# Mutations in a nanobody designed against the twinfilin ADF-H domain

The starting design was a 115-residue nanobody (VHH) modelled against an ADF-H domain of Drosophila melanogaster twinfilin.

Target sequence: EQLAKVFGKAKNGKFRVIKVSIENEQLSCGATAETKKDWERDYDKLIGPLLEKDVPCYILYRLDAKIPLGYSWLLISWTPDTASIRQKMVYASTKATLKTEFGSAYITEELHATTLDECTLEGYR

Starting binder sequence: QLQLVESGGGLVQAGGSMRLSCAASRNIVFYTMGWHRQAPGKQRELVAKIRSGSPDYADSVKGRFTISRDNTKNTVYLQMNSLKVEDTAVYYCAAVPYGDDDPYWGQGTQVTVSS

Co-folded model of the target and the binder:
Amino acid sequence: EQLAKVFGKAKNGKFRVIKVSIENEQLSCGATAETKKDWERDYDKLIGPLLEKDVPCYILYRLDAKIPLGYSWLLISWTPDTASIRQKMVYASTKATLKTEFGSAYITEELHATTLDECTLEGYR
Amino acid sequence: QLQLVESGGGLVQAGGSMRLSCAASRNIVFYTMGWHRQAPGKQRELVAKIRSGSPDYADSVKGRFTISRDNTKNTVYLQMNSLKVEDTAVYYCAAVPYGDDDPYWGQGTQVTVSS
Repeated sequence: EQLAKVFGKAKNGKFRVIKVSIENEQLSCGATAETKKDWERDYDKLIGPLLEKDVPCYILYRLDAKIPLGYSWLLISWTPDTASIRQKMVYASTKATLKTEFGSAYITEELHATTLDECTLEGYR
Repeated sequence: QLQLVESGGGLVQAGGSMRLSCAASRNIVFYTMGWHRQAPGKQRELVAKIRSGSPDYADSVKGRFTISRDNTKNTVYLQMNSLKVEDTAVYYCAAVPYGDDDPYWGQGTQVTVSS
């Protein structure tokens, strides 16, 4: 639907990053941002503003490495320790659905993060 | 978008100490944070910067000034000791994302060191 349209645009190069949240037990697009520079220079600048201190989300971030289907993507599961136990369980159990809806073959890297330091470019590496 | 507000400036006698604070409107984890200063008739100069707990200082303040950050409070500090009259300036907080984009600047706080 709306999320599937966003995913399609992203795979065609429209977006560098997609923030995905769970609302009413459904995946929802929370934000997007377009490519500005290479993936390393875009990373901190585009991801940092999307992360809320106590609120979990998923981040789909396009790396510049090519794969047969297009470009490879990083999935960040942002699950801060301060999130409720129910939110942590919901985001942990919904990750597989997100990967299926986006396309598991596009996701070549995964990061599970509970602190903001883990989400920086330096932390990812 | 990112807003920076400095505080803590004022008048202090030479040899004294002063602590500046910079409050950010969003998390600062993704930025190199810094302090710059501009004395009357001079160009703005870097005083100190810090990213991931690795501070760097201008030679003129090394050993006297200490920059620190508290990411949980989105705040950066500049502890200024052994102040000299030549430290008199407007002090500006700066935030620079990775990739050398233009800094976000605060409005500045005046520090005046009297002899």

Residues are numbered sequentially along each chain, without an antibody scheme. In the binder's CDR1, Asn27 rested on target Leu116, Val29 on target Leu116 and Asp117, and Phe30 among target Asp44, Gly48, Leu51, Cys119 and Thr120. In CDR2, Arg51 formed a salt bridge with target Asp44, and Ser52 hydrogen-bonded to target Glu122. In CDR3, Tyr98 lay against target Glu40, Asp44 and Leu121.

All structures and binding effects were computed predictions, and none was measured.

## p.Asn27Gln

Predicted binding by the p.Asn27Gln variant probably trailed that of the starting design, which remained the current lead. The longer CDR1 amide still touched target Leu116, and mixed contact changes elsewhere offered no clear explanation.

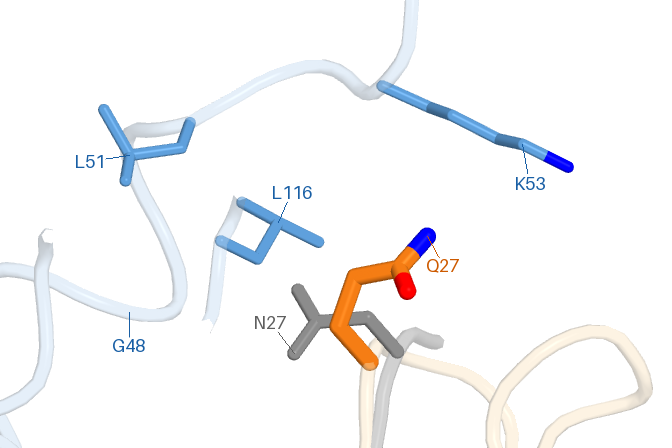
Binder p.Asn27Gln (old side chain gray, new orange) is shown with target Gly48, Leu51, Lys53 and Leu116 (blue). Each close-up shows one of several predicted models, with close polar atoms joined by dashes; the text follows the consensus of the predictions, so the two can differ.

## p.Arg51Lys, p.Ser52Val and p.Pro97Leu

When p.Arg51Lys, p.Ser52Val and p.Pro97Leu were introduced, predicted binding weakened greatly, and the set was dropped. The binder could not be placed reliably. Altering the CDR2 partners of target Asp44 and Glu122 may have contributed, but CDR3 changed too.

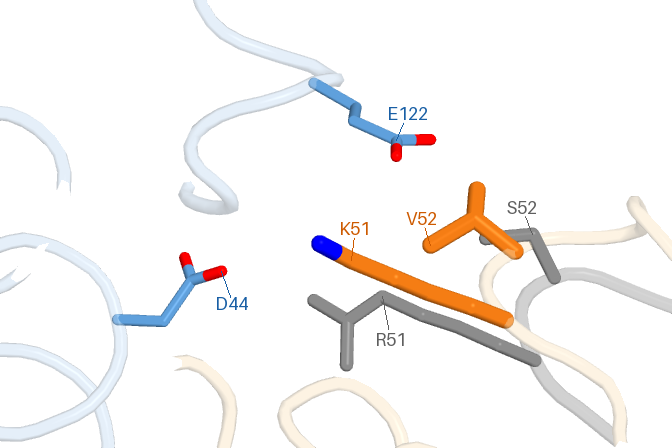
Binder p.Arg51Lys and p.Ser52Val are shown with target Asp44 and Glu122.

## p.Ser52Gly

Altering the binder by p.Ser52Gly loosened its predicted grip, and serine was retained. No dependable pose emerged. Glycine lacks the hydroxyl that suited target Glu122 and may also have made CDR2 too flexible.

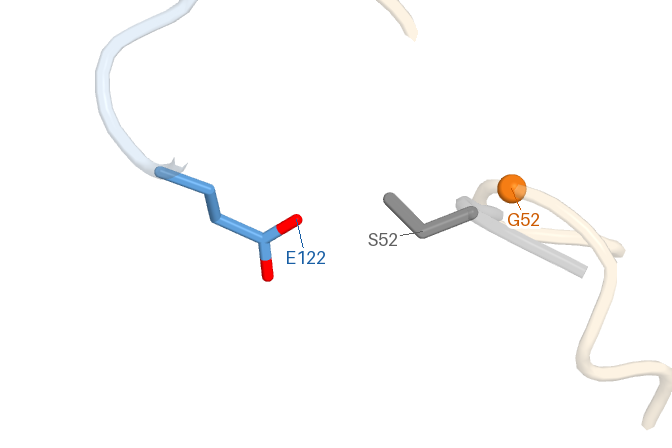
Binder p.Ser52Gly is shown with target Glu122.

## p.Phe30Leu

The p.Phe30Leu variant's modelled binding paralleled that of the current lead, which was kept. The binder sat differently, however, with Leu30 against target Glu25, Gln26, Leu27, Thr94 and Thr97. The tie therefore did not show that leucine could replace the aromatic ring at the original site.

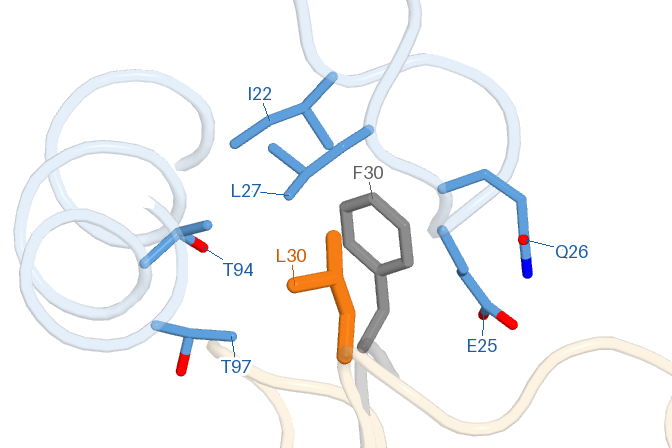
Binder p.Phe30Leu is shown with target Glu25, Gln26, Leu27, Thr94 and Thr97, the old binder superposed on the new pose.

## p.Pro97Val

For p.Pro97Val, the prediction was far better binding, and this variant became the current lead. Proline had made no consistent contact, whereas valine brought this CDR3 position against target Asp44 and Lys45. Its branched side chain plausibly fitted their aliphatic portions, and removing proline may have freed the loop. Backbone hydrogen bonds also appeared between binder Thr72 and target Lys53, and between binder Gly99 and target Lys37.

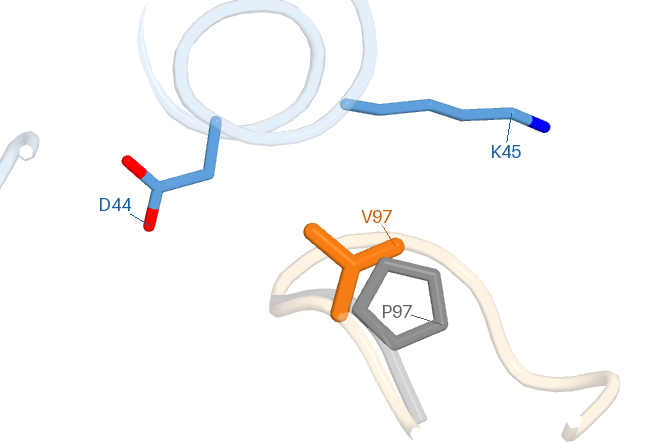
Binder p.Pro97Val is shown with target Asp44 and Lys45.

## p.Arg51Tyr

Against the current lead, p.Arg51Tyr greatly underperformed in predicted binding and was rejected. In that lead, binder Arg51 formed salt bridges with target Asp44 and Glu122. Tyrosine hydrogen-bonded to the former and touched the latter, but a neutral ring presumably could not offset their negative charges. Some CDR1 contacts also disappeared.

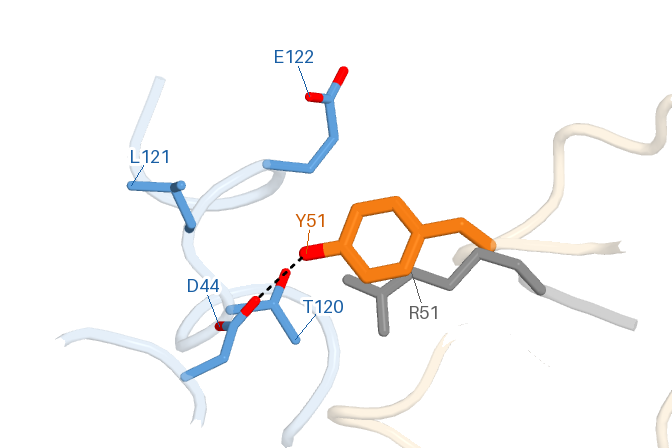
Binder p.Arg51Tyr is shown with target Asp44, Thr120, Leu121 and Glu122.

## p.Arg26Phe

Computed binding by the p.Arg26Phe variant trailed that of the current lead, so arginine stayed. Binder Arg26 had leaned on target Pro49, whereas phenylalanine found no stable contact. The rigid ring may have been unable to lie where a flexible aliphatic stem could.

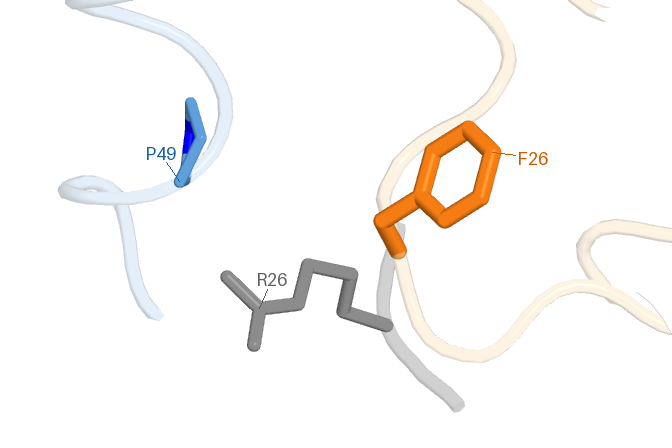
Binder p.Arg26Phe is shown with target Pro49.

## p.Arg51Lys, p.Ser52Val and p.Val97Thr

With p.Arg51Lys, p.Ser52Val and p.Val97Thr introduced, predicted binding weakened, and none was kept. Binder Thr97 preserved valine's contacts, but Lys51 and Val52 only grazed target Glu122. Losing the CDR2 salt bridges and hydrogen bond may have outweighed new salt bridges from binder Asp100 and Asp101 to target Lys37.

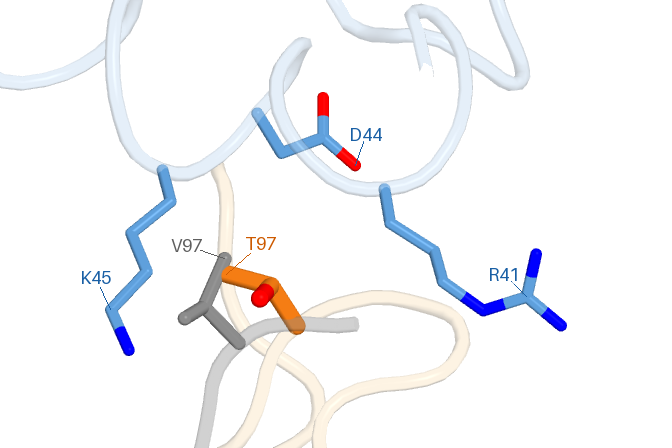
Binder p.Val97Thr is shown with target Arg41, Asp44 and Lys45.

## p.Val97Thr

For p.Val97Thr alone, the prediction was slightly worse binding, and valine stayed. The similarly shaped threonine still met target Asp44 and Lys45, though its hydroxyl perhaps suited them less than a methyl group. This small cost suggested that the CDR2 mutations had added to the preceding loss.

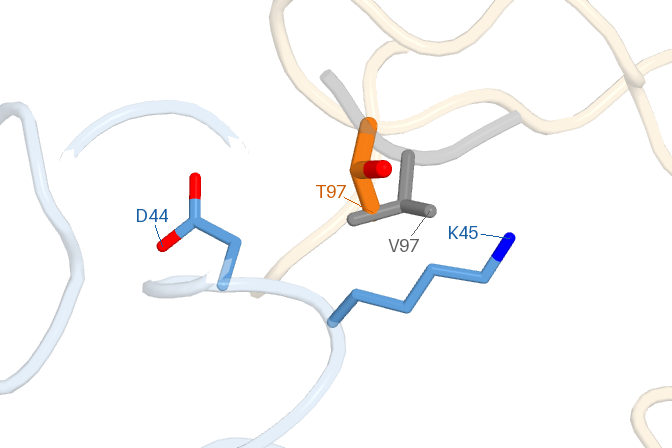
Binder p.Val97Thr is shown with target Asp44 and Lys45.

## p.Val29Leu

The p.Val29Leu variant's modelled binding fell far below that of the current lead, and it was discarded. Valine had nestled against target Leu116 and Asp117, but leucine yielded no reliable pose, suggesting little room for a longer side chain.

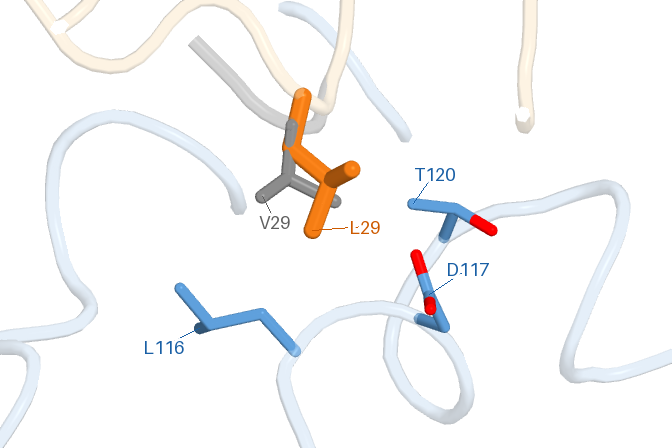
Binder p.Val29Leu is shown with target Leu116, Asp117 and Thr120.

## p.Arg26Gln, p.Arg51Asn and p.Val97Trp

For p.Arg26Gln, p.Arg51Asn and p.Val97Trp together, far worse binding was predicted, leaving the current lead unchanged. The binder's placement became uncertain. Lost charge at binder position 51 and added bulk at 97 were plausible causes, but the effects could not be separated.

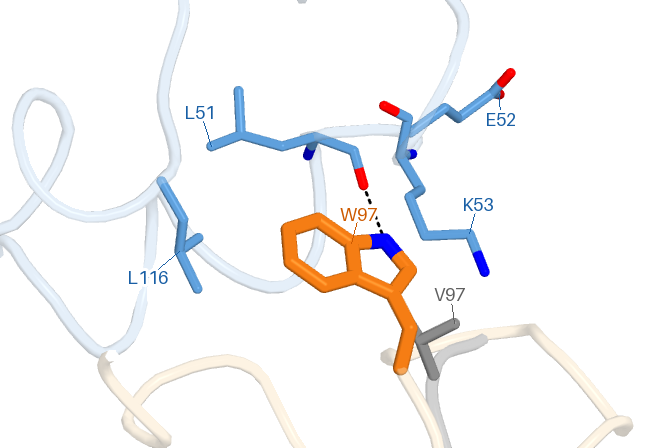
Binder p.Val97Trp is shown with target Leu51, Glu52, Lys53 and Leu116, the old binder superposed on the new pose.

## p.Val97Ala

Relative to the current lead, p.Val97Ala greatly underperformed in computed binding and was set aside. Alanine reached target Lys45 but no longer target Asp44, suggesting that valine's branches were needed to span both.

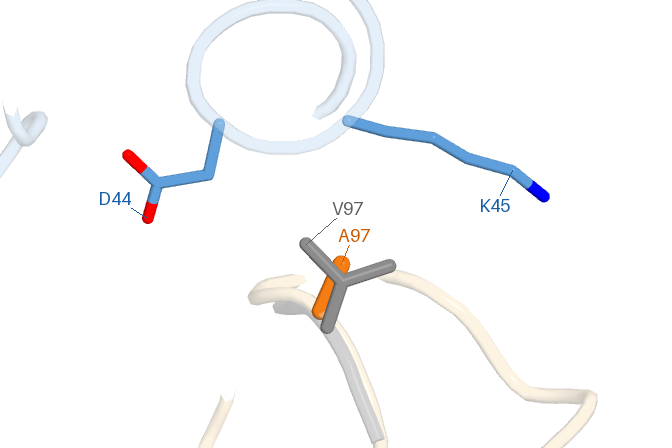
Binder p.Val97Ala is shown with target Asp44 and Lys45.

## p.Asn27Trp, p.Tyr98Arg and p.Pro103Ile

Predicted binding by the variant carrying p.Asn27Trp, p.Tyr98Arg and p.Pro103Ile surpassed that of the current lead, and all three mutations were carried forward. Binder Asn27 had hydrogen-bonded to the backbone of target Gly48. Tryptophan bonded to that of target Leu51 instead, its broad ring reaching target Lys53 as well as Leu116. Binder Arg98 kept tyrosine's contacts with target Arg41 and Leu121 but not Glu40, while neither residue at binder position 103 made consistent contact. No single mutation could be credited.

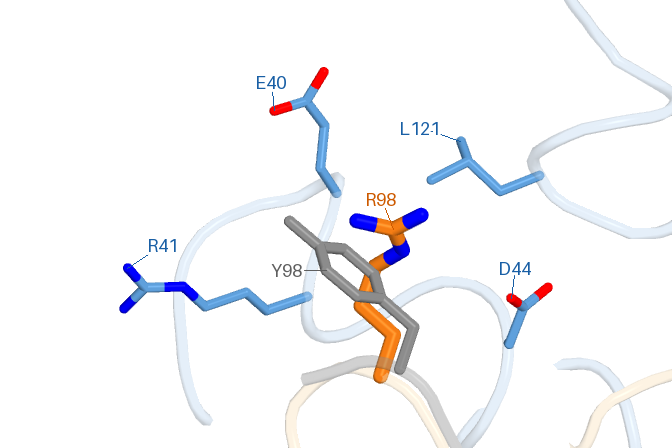
Binder p.Tyr98Arg is shown with target Glu40, Arg41, Asp44 and Leu121.

## p.Val29Tyr

When p.Val29Tyr was introduced, predicted binding weakened sharply, and valine was retained. Valine had fitted against target Leu116, Asp117 and Thr120, whereas tyrosine left the pose unresolved. Like leucine, it was probably too large.

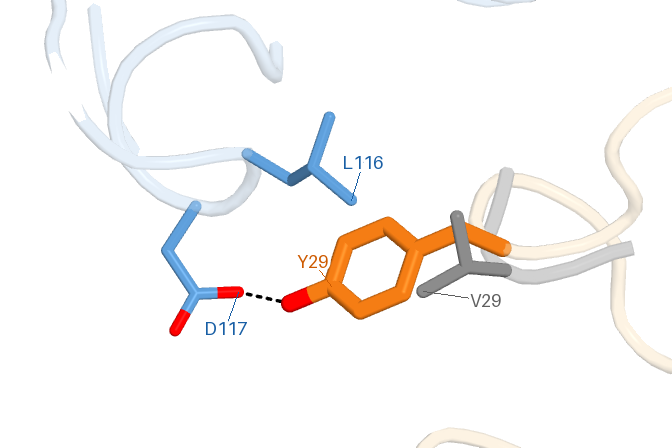
Binder p.Val29Tyr is shown with target Leu116 and Asp117, the old binder superposed on the new pose.

## p.Arg98Tyr

Altering the binder by p.Arg98Tyr left its predicted grip about the same, and arginine stayed. Both side chains touched target Arg41 and Leu121, and tyrosine regained target Glu40 without evident benefit. This reversion suggested that the earlier gain came from binder Trp27, Ile103 or both, with the contacts pointing toward Trp27.

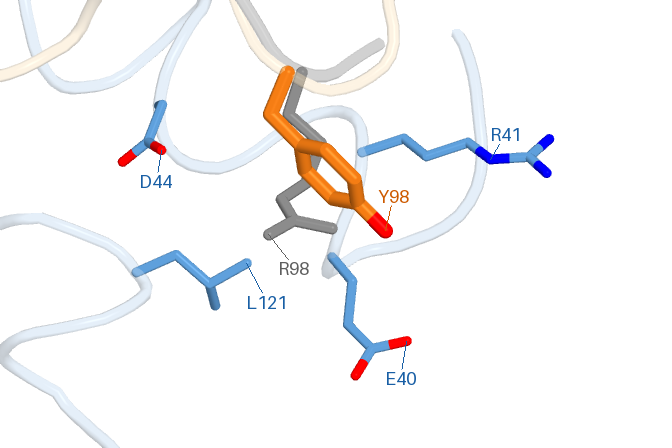
Binder p.Arg98Tyr is shown with target Glu40, Arg41, Asp44 and Leu121.

## p.Arg26Leu

The p.Arg26Leu variant outperformed the current lead in modelled binding and replaced it. Binder Arg26 had by then only brushed target Pro49, whereas leucine settled against it. A medium-sized aliphatic group apparently matched the nonpolar proline ring better than charged arginine or the bulkier phenylalanine tried earlier.

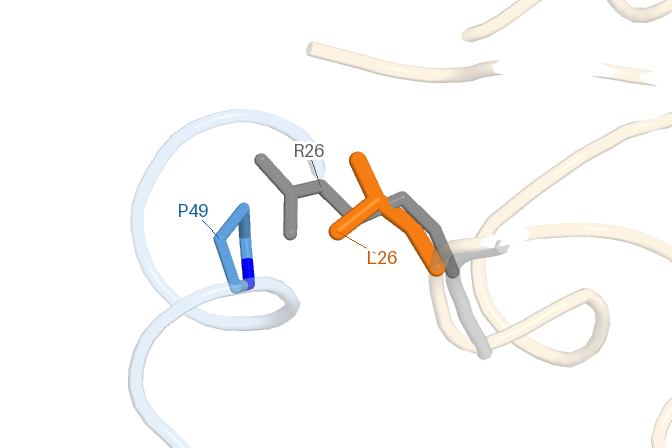
Binder p.Arg26Leu is shown with target Pro49.

## p.Val97Lys

For p.Val97Lys, the prediction was far worse binding, and valine was kept. No trustworthy pose was obtained. Although target Asp44 offered an opposite charge, lysine may have been too long for valine's place or been repelled by target Lys45.

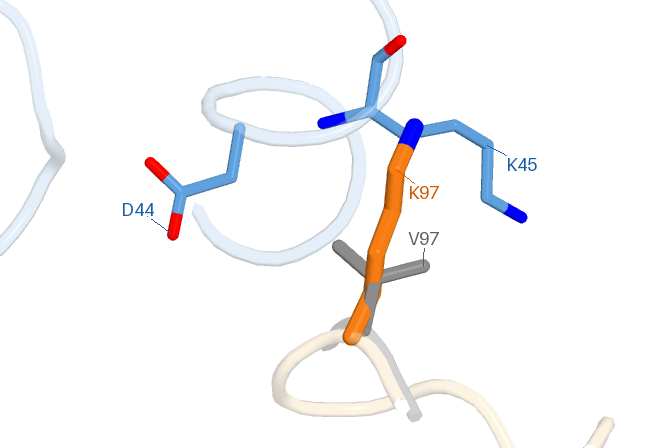
Binder p.Val97Lys is shown with target Asp44 and Lys45.

## The resulting design

The best design combined p.Arg26Leu, p.Asn27Trp, p.Pro97Val, p.Tyr98Arg and p.Pro103Ile. Its interface was confidently modelled, and its predicted binding far exceeded that of the starting design.

Final binder sequence: QLQLVESGGGLVQAGGSMRLSCAASLWIVFYTMGWHRQAPGKQRELVAKIRSGSPDYADSVKGRFTISRDNTKNTVYLQMNSLKVEDTAVYYCAAVVRGDDDIYWGQGTQVTVSS

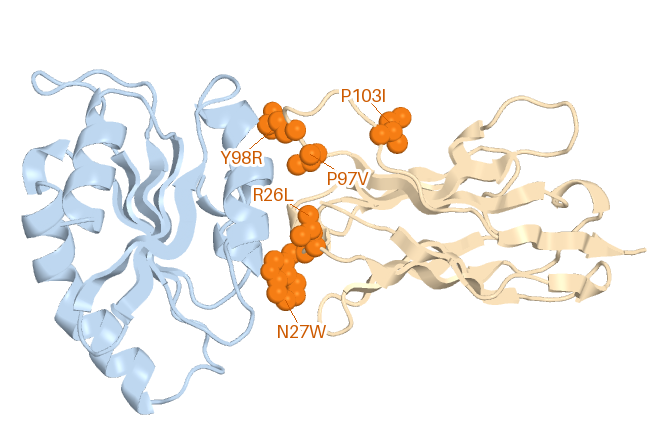
The final complex is shown with the target pale blue, the binder pale orange and side chains differing from the start as orange spheres.

## What this target wants from a binder

In CDR1, the predictions favored closely fitted hydrophobic side chains: leucine at 26 against target Pro49, compact valine at 29 against target Leu116, Asp117 and Thr120, and, less certainly, tryptophan at 27 beside target Lys53. Binder Phe30 appeared to help set the pose.

In CDR2, they favored polar partners for the target's acidic residues, with binder Arg51 pairing with target Asp44 and binder Ser52 with target Glu122. In CDR3, they favored a small, branched, nonpolar residue at 97 against target Asp44 and Lys45, with valine slightly ahead of threonine. Binder position 98 accepted arginine or tyrosine.

On the binder, the predictions argued against phenylalanine at 26, enlarging Val29, giving up Arg51 or the Ser52 hydroxyl, and placing proline, alanine or lysine at 97.